Researcher: The target is bacterial bacterioferritin, with this sequence: MNGKKSVIDFLNSQLTLELTSMDQYLAHAKIYDDLGLSKLHEKLLHEHEEELAHSKQLIERIIFLGGEPDTISREKVNISTKPVEMLQNDLDGEYLVAENLRKGISLCEKENDYVSRNILVELLNDTETDHIFWLQQHLRLIDKIGIENYLQSQL

The starting minibinder is: NMLKEILELAKSGEASLDETAQMLKELLESMSPEEKEEFEFAINLIIDRIENGEADAEVVTSMLANLYKYKARQ

Co-folded model of the target and the binder:
Amino acid sequence: MNGKKSVIDFLNSQLTLELTSMDQYLAHAKIYDDLGLSKLHEKLLHEHEEELAHSKQLIERIIFLGGEPDTISREKVNISTKPVEMLQNDLDGEYLVAENLRKGISLCEKENDYVSRNILVELLNDTETDHIFWLQQHLRLIDKIGIENYLQSQL
Amino acid sequence: NMLKEILELAKSGEASLDETAQMLKELLESMSPEEKEEFEFAINLIIDRIENGEADAEVVTSMLANLYKYKARQ
Repeated sequence: MNGKKSVIDFLNSQLTLELTSMDQYLAHAKIYDDLGLSKLHEKLLHEHEEELAHSKQLIERIIFLGGEPDTISREKVNISTKPVEMLQNDLDGEYLVAENLRKGISLCEKENDYVSRNILVELLNDTETDHIFWLQQHLRLIDKIGIENYLQSQL
Repeated sequence: NMLKEILELAKSGEASLDETAQMLKELLESMSPEEKEEFEFAINLIIDRIENGEADAEVVTSMLANLYKYKARQ
């Protein structure tokens, strides 16, 4: 299949962001494990697995369109060892992912690539309703019950 | 303000943990849909930790005090 270069280039830019998020979630998941915060550890391992699944979908689509998947490039991975900073860094990353997805949906629509558009819409829905919602809820919970009580609840 | 009353009873020890959980359930039932959207997750966490034996009176009082301060800022 010979896809549009603009769509292939975009899908690779999105793949870079998803792989960046994948690495960041894995690192934070293991830092939570080291801190003894088992619930945060388990949740972020799940988030890592979901980012891997998103990356698989993008790679398959790039190959189908006749492109070469870029599995090397990364944006800056923002690691912290402080739980509030880890949650906020993860949320900031998800905002960038969602913004890039919106741009890609517009591009795919302009280029009449509706299958790529549909993949990106599914990714955006997961990003907003699963990842962003959860991160916002937990950061707000810290504000509501305090950091020490929140961390105790995540053991 | 019902949350403040629950906090004071828990802090003084006049309400047991079980009574505190029950009062929190009643508080949640009395909330508007907008208030539930804002507070339900935190209130249910407090209730769950009481019912699972995961929080003592000091921890519950601390969580309620923080929640009251947050609500007052709204």

All the structures and binding effects here are predictions from computer-modelled interfaces, not measurements.

What does Met2Arg do in the binder's first helix?

Modeller: It scores far below the starting design, which remains the reference. Neither side chain at position 2 keeps a steady contact with the target. Elsewhere, binder Arg49 loses its hydrogen bond to target Gln152, but the contacts don't explain how such a distant substitution does so much harm.

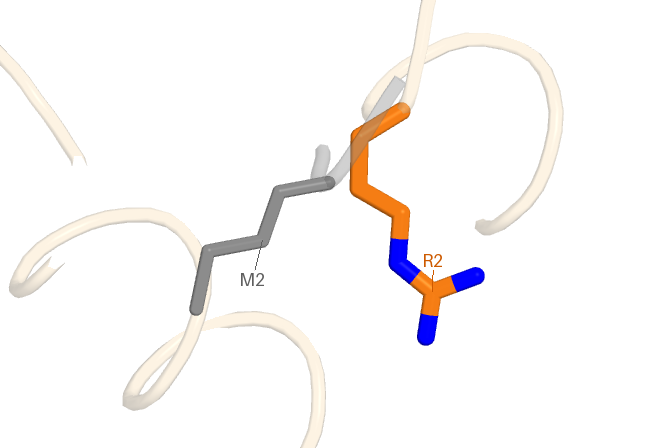
Met2Arg, with no target residue near enough to draw; close-ups show the old side chain in gray, the new one in orange and target residues in blue. Each close-up shows one of several predicted models, with close polar atoms joined by dashes; some don't hold up in repeat predictions, and the text doesn't count them.

Researcher: What about Glu38Tyr and Arg49Tyr in helix 3, with Leu67Tyr and Tyr70Lys in helix 4?

Modeller: This variant is much less likely to bind, by the model, and has no reliable placement on the target. In the reference, Glu38 makes a salt bridge and a backbone hydrogen bond with target Lys144, which Leu67 and Tyr70 also lie against, while Arg49 hydrogen-bonds to target Gln152. Removing an acid and adding a lysine near Lys144 may be unfavorable, but no single substitution can be blamed.

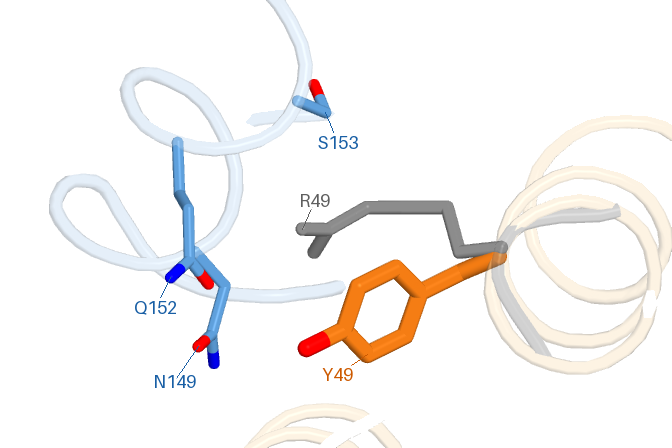
Arg49Tyr laid onto the earlier design's pose, with target Asn149, Gln152 and Ser153.

Researcher: And Phe39Tyr, in helix 3?

Modeller: It is predicted to improve binding, and becomes the reference. Neither ring has a lasting contact with the target, but the neighboring binder Glu38 now rests against target Lys144. Any benefit of the added hydroxyl is probably indirect, perhaps through how the helix sits.

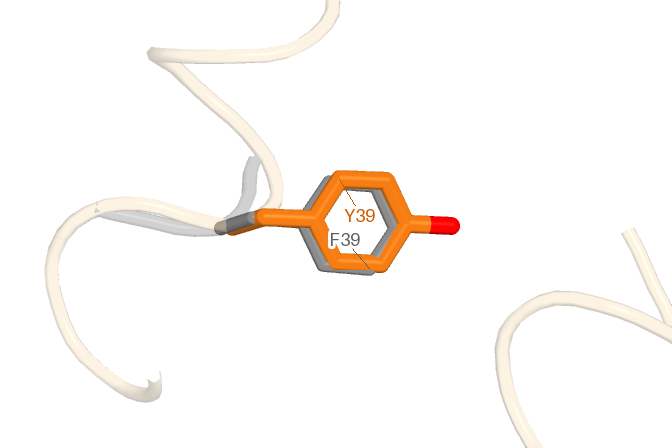
Phe39Tyr, with no target residue close enough to be shown.

Researcher: How does Phe41Tyr fare, in the same helix?

Modeller: The modelled interaction gets much weaker, so Phe41 stays. Phenylalanine lies against target Gln137, His138 and Leu141, whereas tyrosine loses His138. Binder Glu38 gains a salt bridge to target Arg140, but binder Arg49 and Val59 lose their packing on target Ser153 and Gln152, respectively. The site seems to suit a plain hydrophobic ring better than one with a polar tip.

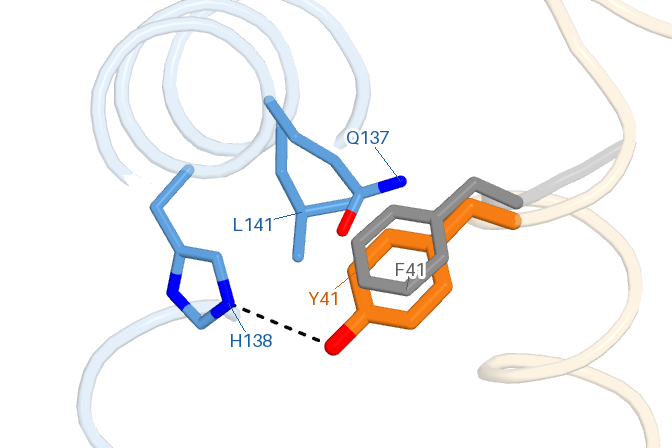
Phe41Tyr beside target Gln137, His138 and Leu141.

Researcher: What happens with Lys36Arg in helix 3, plus Val59Thr and Ala72Leu in helix 4?

Modeller: Together they score above the reference, and all three are carried forward. Positions 36 and 72 make no consistent target contact before or after. Val59 sits against target Gln152, while the more polar threonine only grazes Asn149 and Gln152, and binder Glu38 stops packing against target Lys144. These contacts don't account for the gain or show which substitution supplies it.

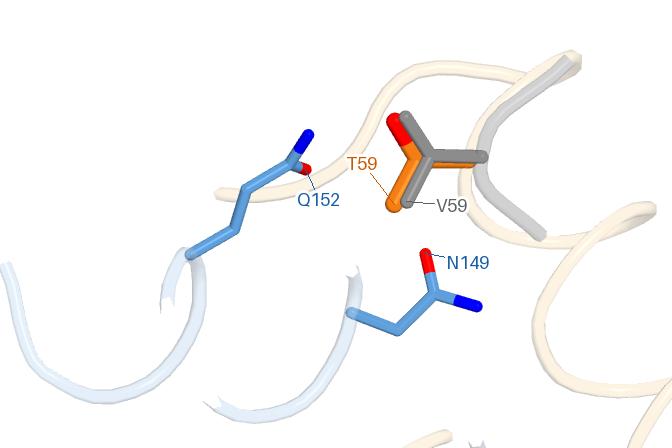
Val59Thr near target Asn149 and Gln152.

Researcher: Suppose Glu38Val is combined with Ser62Asn, Met63Phe and Arg73Val in helix 4?

Modeller: That is predicted to be very harmful, and the model cannot settle on a bound arrangement. In the reference, Glu38 hydrogen-bonds through the backbone with target Lys144, Ser62 bonds to target Asn149, Met63 covers target Ile145 and Asn149, and Arg73 bonds to the backbone of target Asp143. The valines remove charged groups and the other substitutions add bulk, but their effects can't be separated here.

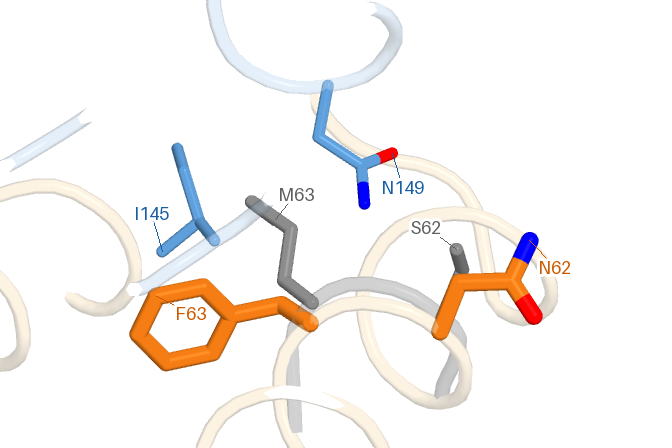
Met63Phe and Ser62Asn superimposed on the earlier design's pose, with target Ile145 and Asn149.

Researcher: What does Thr59Ser do?

Modeller: It is predicted to be harmless but no help, so the reference keeps threonine. Thr59 brushes target Asn149 and Gln152, and serine, a methyl group smaller, brushes only Asn149. Such a glancing contact apparently leaves little to lose.

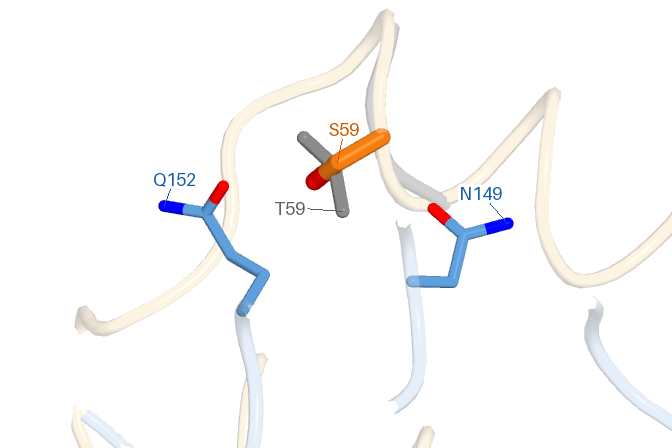
Thr59Ser with target Asn149 and Gln152.

Researcher: And Phe41Tyr on the current reference?

Modeller: It scores far below the reference again. Tyrosine keeps the packing on target Gln137 and Leu141, and this time replaces phenylalanine's packing on His138 with a hydrogen bond. An extra hydrogen bond need not be a gain: the hydroxyl must give up water to make it, and may displace the ring. Losing the close fit against His138 is common to both tyrosine variants.

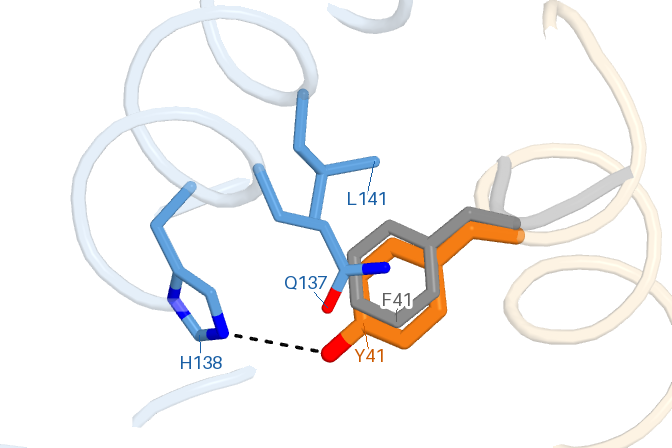
Phe41Tyr among target Gln137, His138 and Leu141.

Researcher: What about Glu38Val alone?

Modeller: The model predicts that it severely impairs binding, and finds no convincing pose. Glu38's contact in the reference is a backbone hydrogen bond with target Lys144, which valine could in principle keep. Losing the negative charge near that lysine may matter, as may valine's poorer fit in a helix. This substitution could be enough to explain the drop in the earlier group containing it.

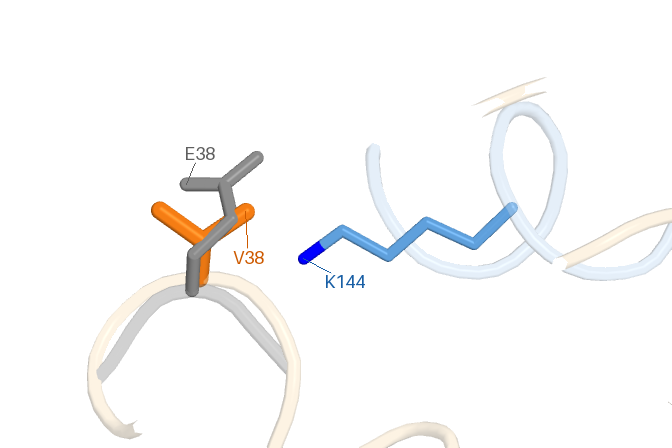
Glu38Val placed on the earlier design's pose, next to target Lys144.

Researcher: How do Ala42Phe, Arg49Lys and Leu67Phe do together?

Modeller: By the model, this variant is far less likely to bind, and its position on the target is uncertain. Ala42 and Leu67 flank target Lys144 from helices 3 and 4, while Arg49 leans on target Ser153. Two new rings could crowd the space around Lys144, although a contribution from Lys49 can't be excluded.

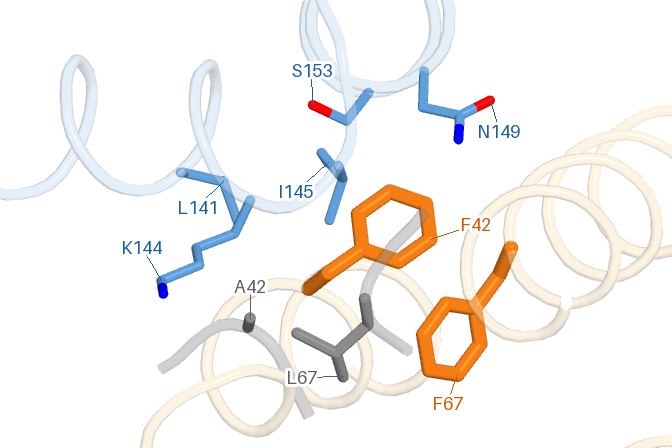
Ala42Phe and Leu67Phe with target Leu141, Lys144, Ile145, Asn149 and Ser153.

Researcher: What is the effect of Leu67Val?

Modeller: The modelled interaction becomes far weaker, with no dependable pose. Leu67 packs against target Lys144, and their backbones share a hydrogen bond. Valine is also hydrophobic, but it is shorter and branches next to the backbone. Since the groups with Tyr67 or Phe67 also fare badly, I infer that leucine's particular shape matters.

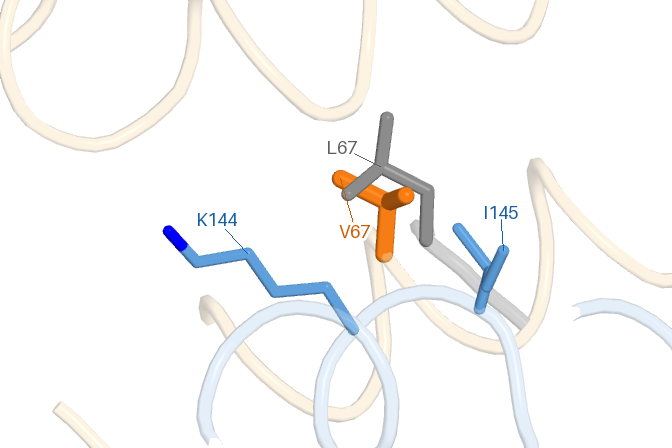
Leu67Val beside target Lys144 and Ile145.

Researcher: And Ala42Ile?

Modeller: It is predicted to be strongly harmful, leaving no well-defined complex. Alanine's lone methyl group already reaches target Lys144, so isoleucine probably has too little room. That would also fit the result for the group containing Phe42.

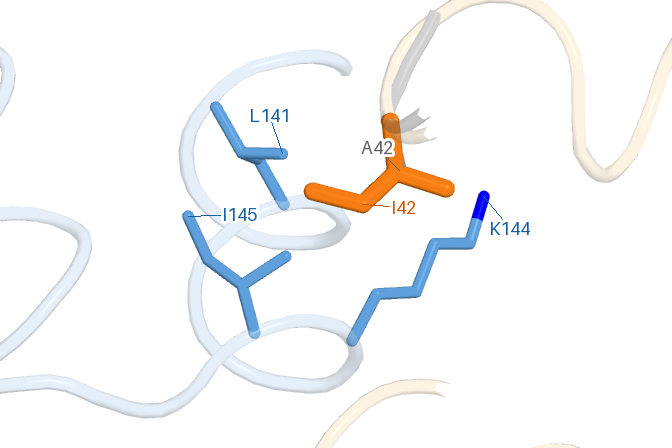
Ala42Ile overlaid on the earlier design's pose, with target Leu141, Lys144 and Ile145.

Researcher: What does Met63Tyr do?

Modeller: It scores about level with the reference, which keeps Met63. Tyrosine lies against target Ile145 and Asn149, just as methionine does. Around target Lys144, binder Glu38 gains packing while Ala42 and Leu67 lose it. Position 63 seems to have room for a ring but to gain nothing from it.

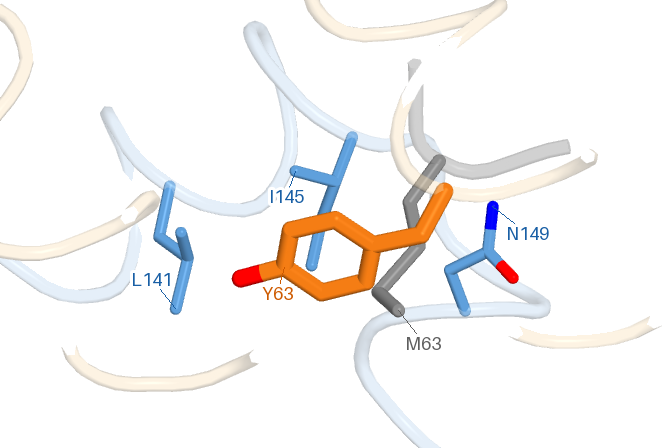
Met63Tyr with target Leu141, Ile145 and Asn149.

Researcher: What about Phe41His and Leu45Trp in helix 3, with Thr59Tyr and Asn66Lys in helix 4?

Modeller: The combination is predicted to impair binding greatly, and yields no trustworthy pose. In the reference, Phe41 covers target Gln137, His138 and Leu141, Leu45 meets Ser153, and Thr59 skims Asn149 and Gln152. Binder Asn66 lies against target Ile145 and hydrogen-bonds to its backbone. A more polar ring at 41, bulk at 45 and 59, or the loss of Asn66's amide could each be responsible.

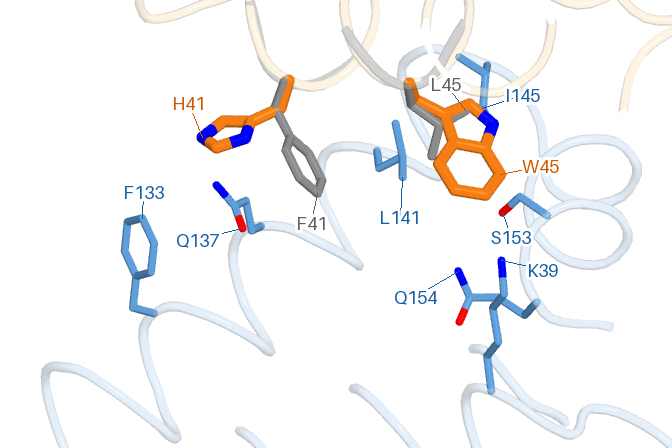
Leu45Trp and Phe41His laid onto the earlier design's pose, with target Lys39, Phe133, Gln137, Leu141, Ile145, Ser153 and Gln154.

Researcher: How does Arg49Gln fare?

Modeller: The modelled interaction gets stronger, and this becomes the reference. Glutamine keeps arginine's packing against target Ser153. Binder Glu54, in a loop, gains a backbone hydrogen bond with target Gln152, and binder Arg73 forms a salt bridge with target Asp143, although binder Met63 comes away from target Ile145. The shorter, neutral side chain may let the binder settle more favorably, perhaps because target Lys39 puts a positive charge nearby.

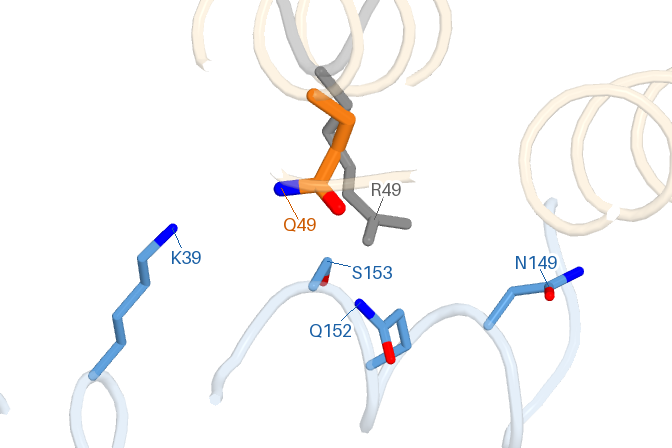
Arg49Gln with target Lys39, Asn149, Gln152 and Ser153.

Researcher: And Leu45Val in helix 3, with Thr59Ile, Thr61Val and Lys71Glu in helix 4?

Modeller: They are predicted to be helpful together, and all are kept. Val45 retains leucine's contact with target Leu141 but gives up Ser153. Ile59 packs against target Gln152, which threonine only grazes, and binder Gln49 gains a hydrogen bond to that same residue. Positions 61 and 71 have no steady target contact either way. A closer fit around Gln152 is a plausible reason, but no individual substitution can take the credit.

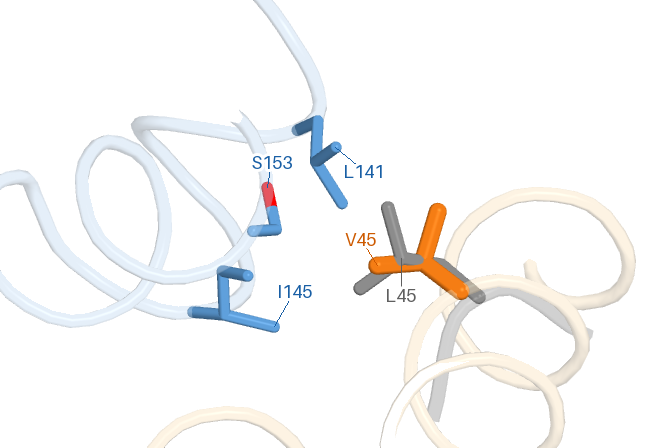
Leu45Val beside target Leu141, Ile145 and Ser153.

Researcher: Which design is best overall?

Modeller: That last variant, which scores far above the start and has a confidently predicted interface. It carries Lys36Arg, Phe39Tyr, Leu45Val, Arg49Gln, Val59Ile, Thr61Val, Lys71Glu and Ala72Leu.

Its sequence is: NMLKEILELAKSGEASLDETAQMLKELLESMSPEEREEYEFAINVIIDQIENGEADAEIVVSMLANLYKYELRQ

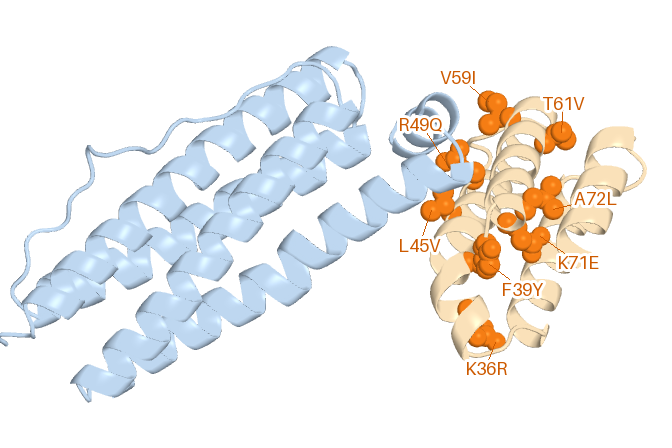
The whole final complex, with the target in pale blue, the binder in pale orange and side chains that differ from the start as orange spheres.

Researcher: What does this target want from a binder?

Modeller: The predictions favor two helices fitted against the target's stretch from Gln137 to Ser153. Around target Lys144, they favor glutamate at binder position 38, a small alanine at 42 and leucine at 67. Against target Gln137, His138 and Leu141, they favor phenylalanine at 41, with Val45 also meeting Leu141.

Around target Gln152, the best design uses a neutral amide at 49, the backbone of Glu54 and an aliphatic side chain at 59, while Glu54's acid pairs with target Lys39. Along helix 4, Ser62 hydrogen-bonds to target Asn149 and Met63 rests against it. Asn66 bonds to the backbone of target Ile145, Tyr70 covers target Asp143 and Lys144, and Arg73 pairs with Asp143. Of these five positions, only 63 is varied alone, and it tolerates tyrosine.

The predictions argue against a hydroxyl on the ring at 41, extra bulk at 42, and valine at 38 or 67. They also argue against arginine at 2, a reminder that positions away from the interface can still change the predicted binding.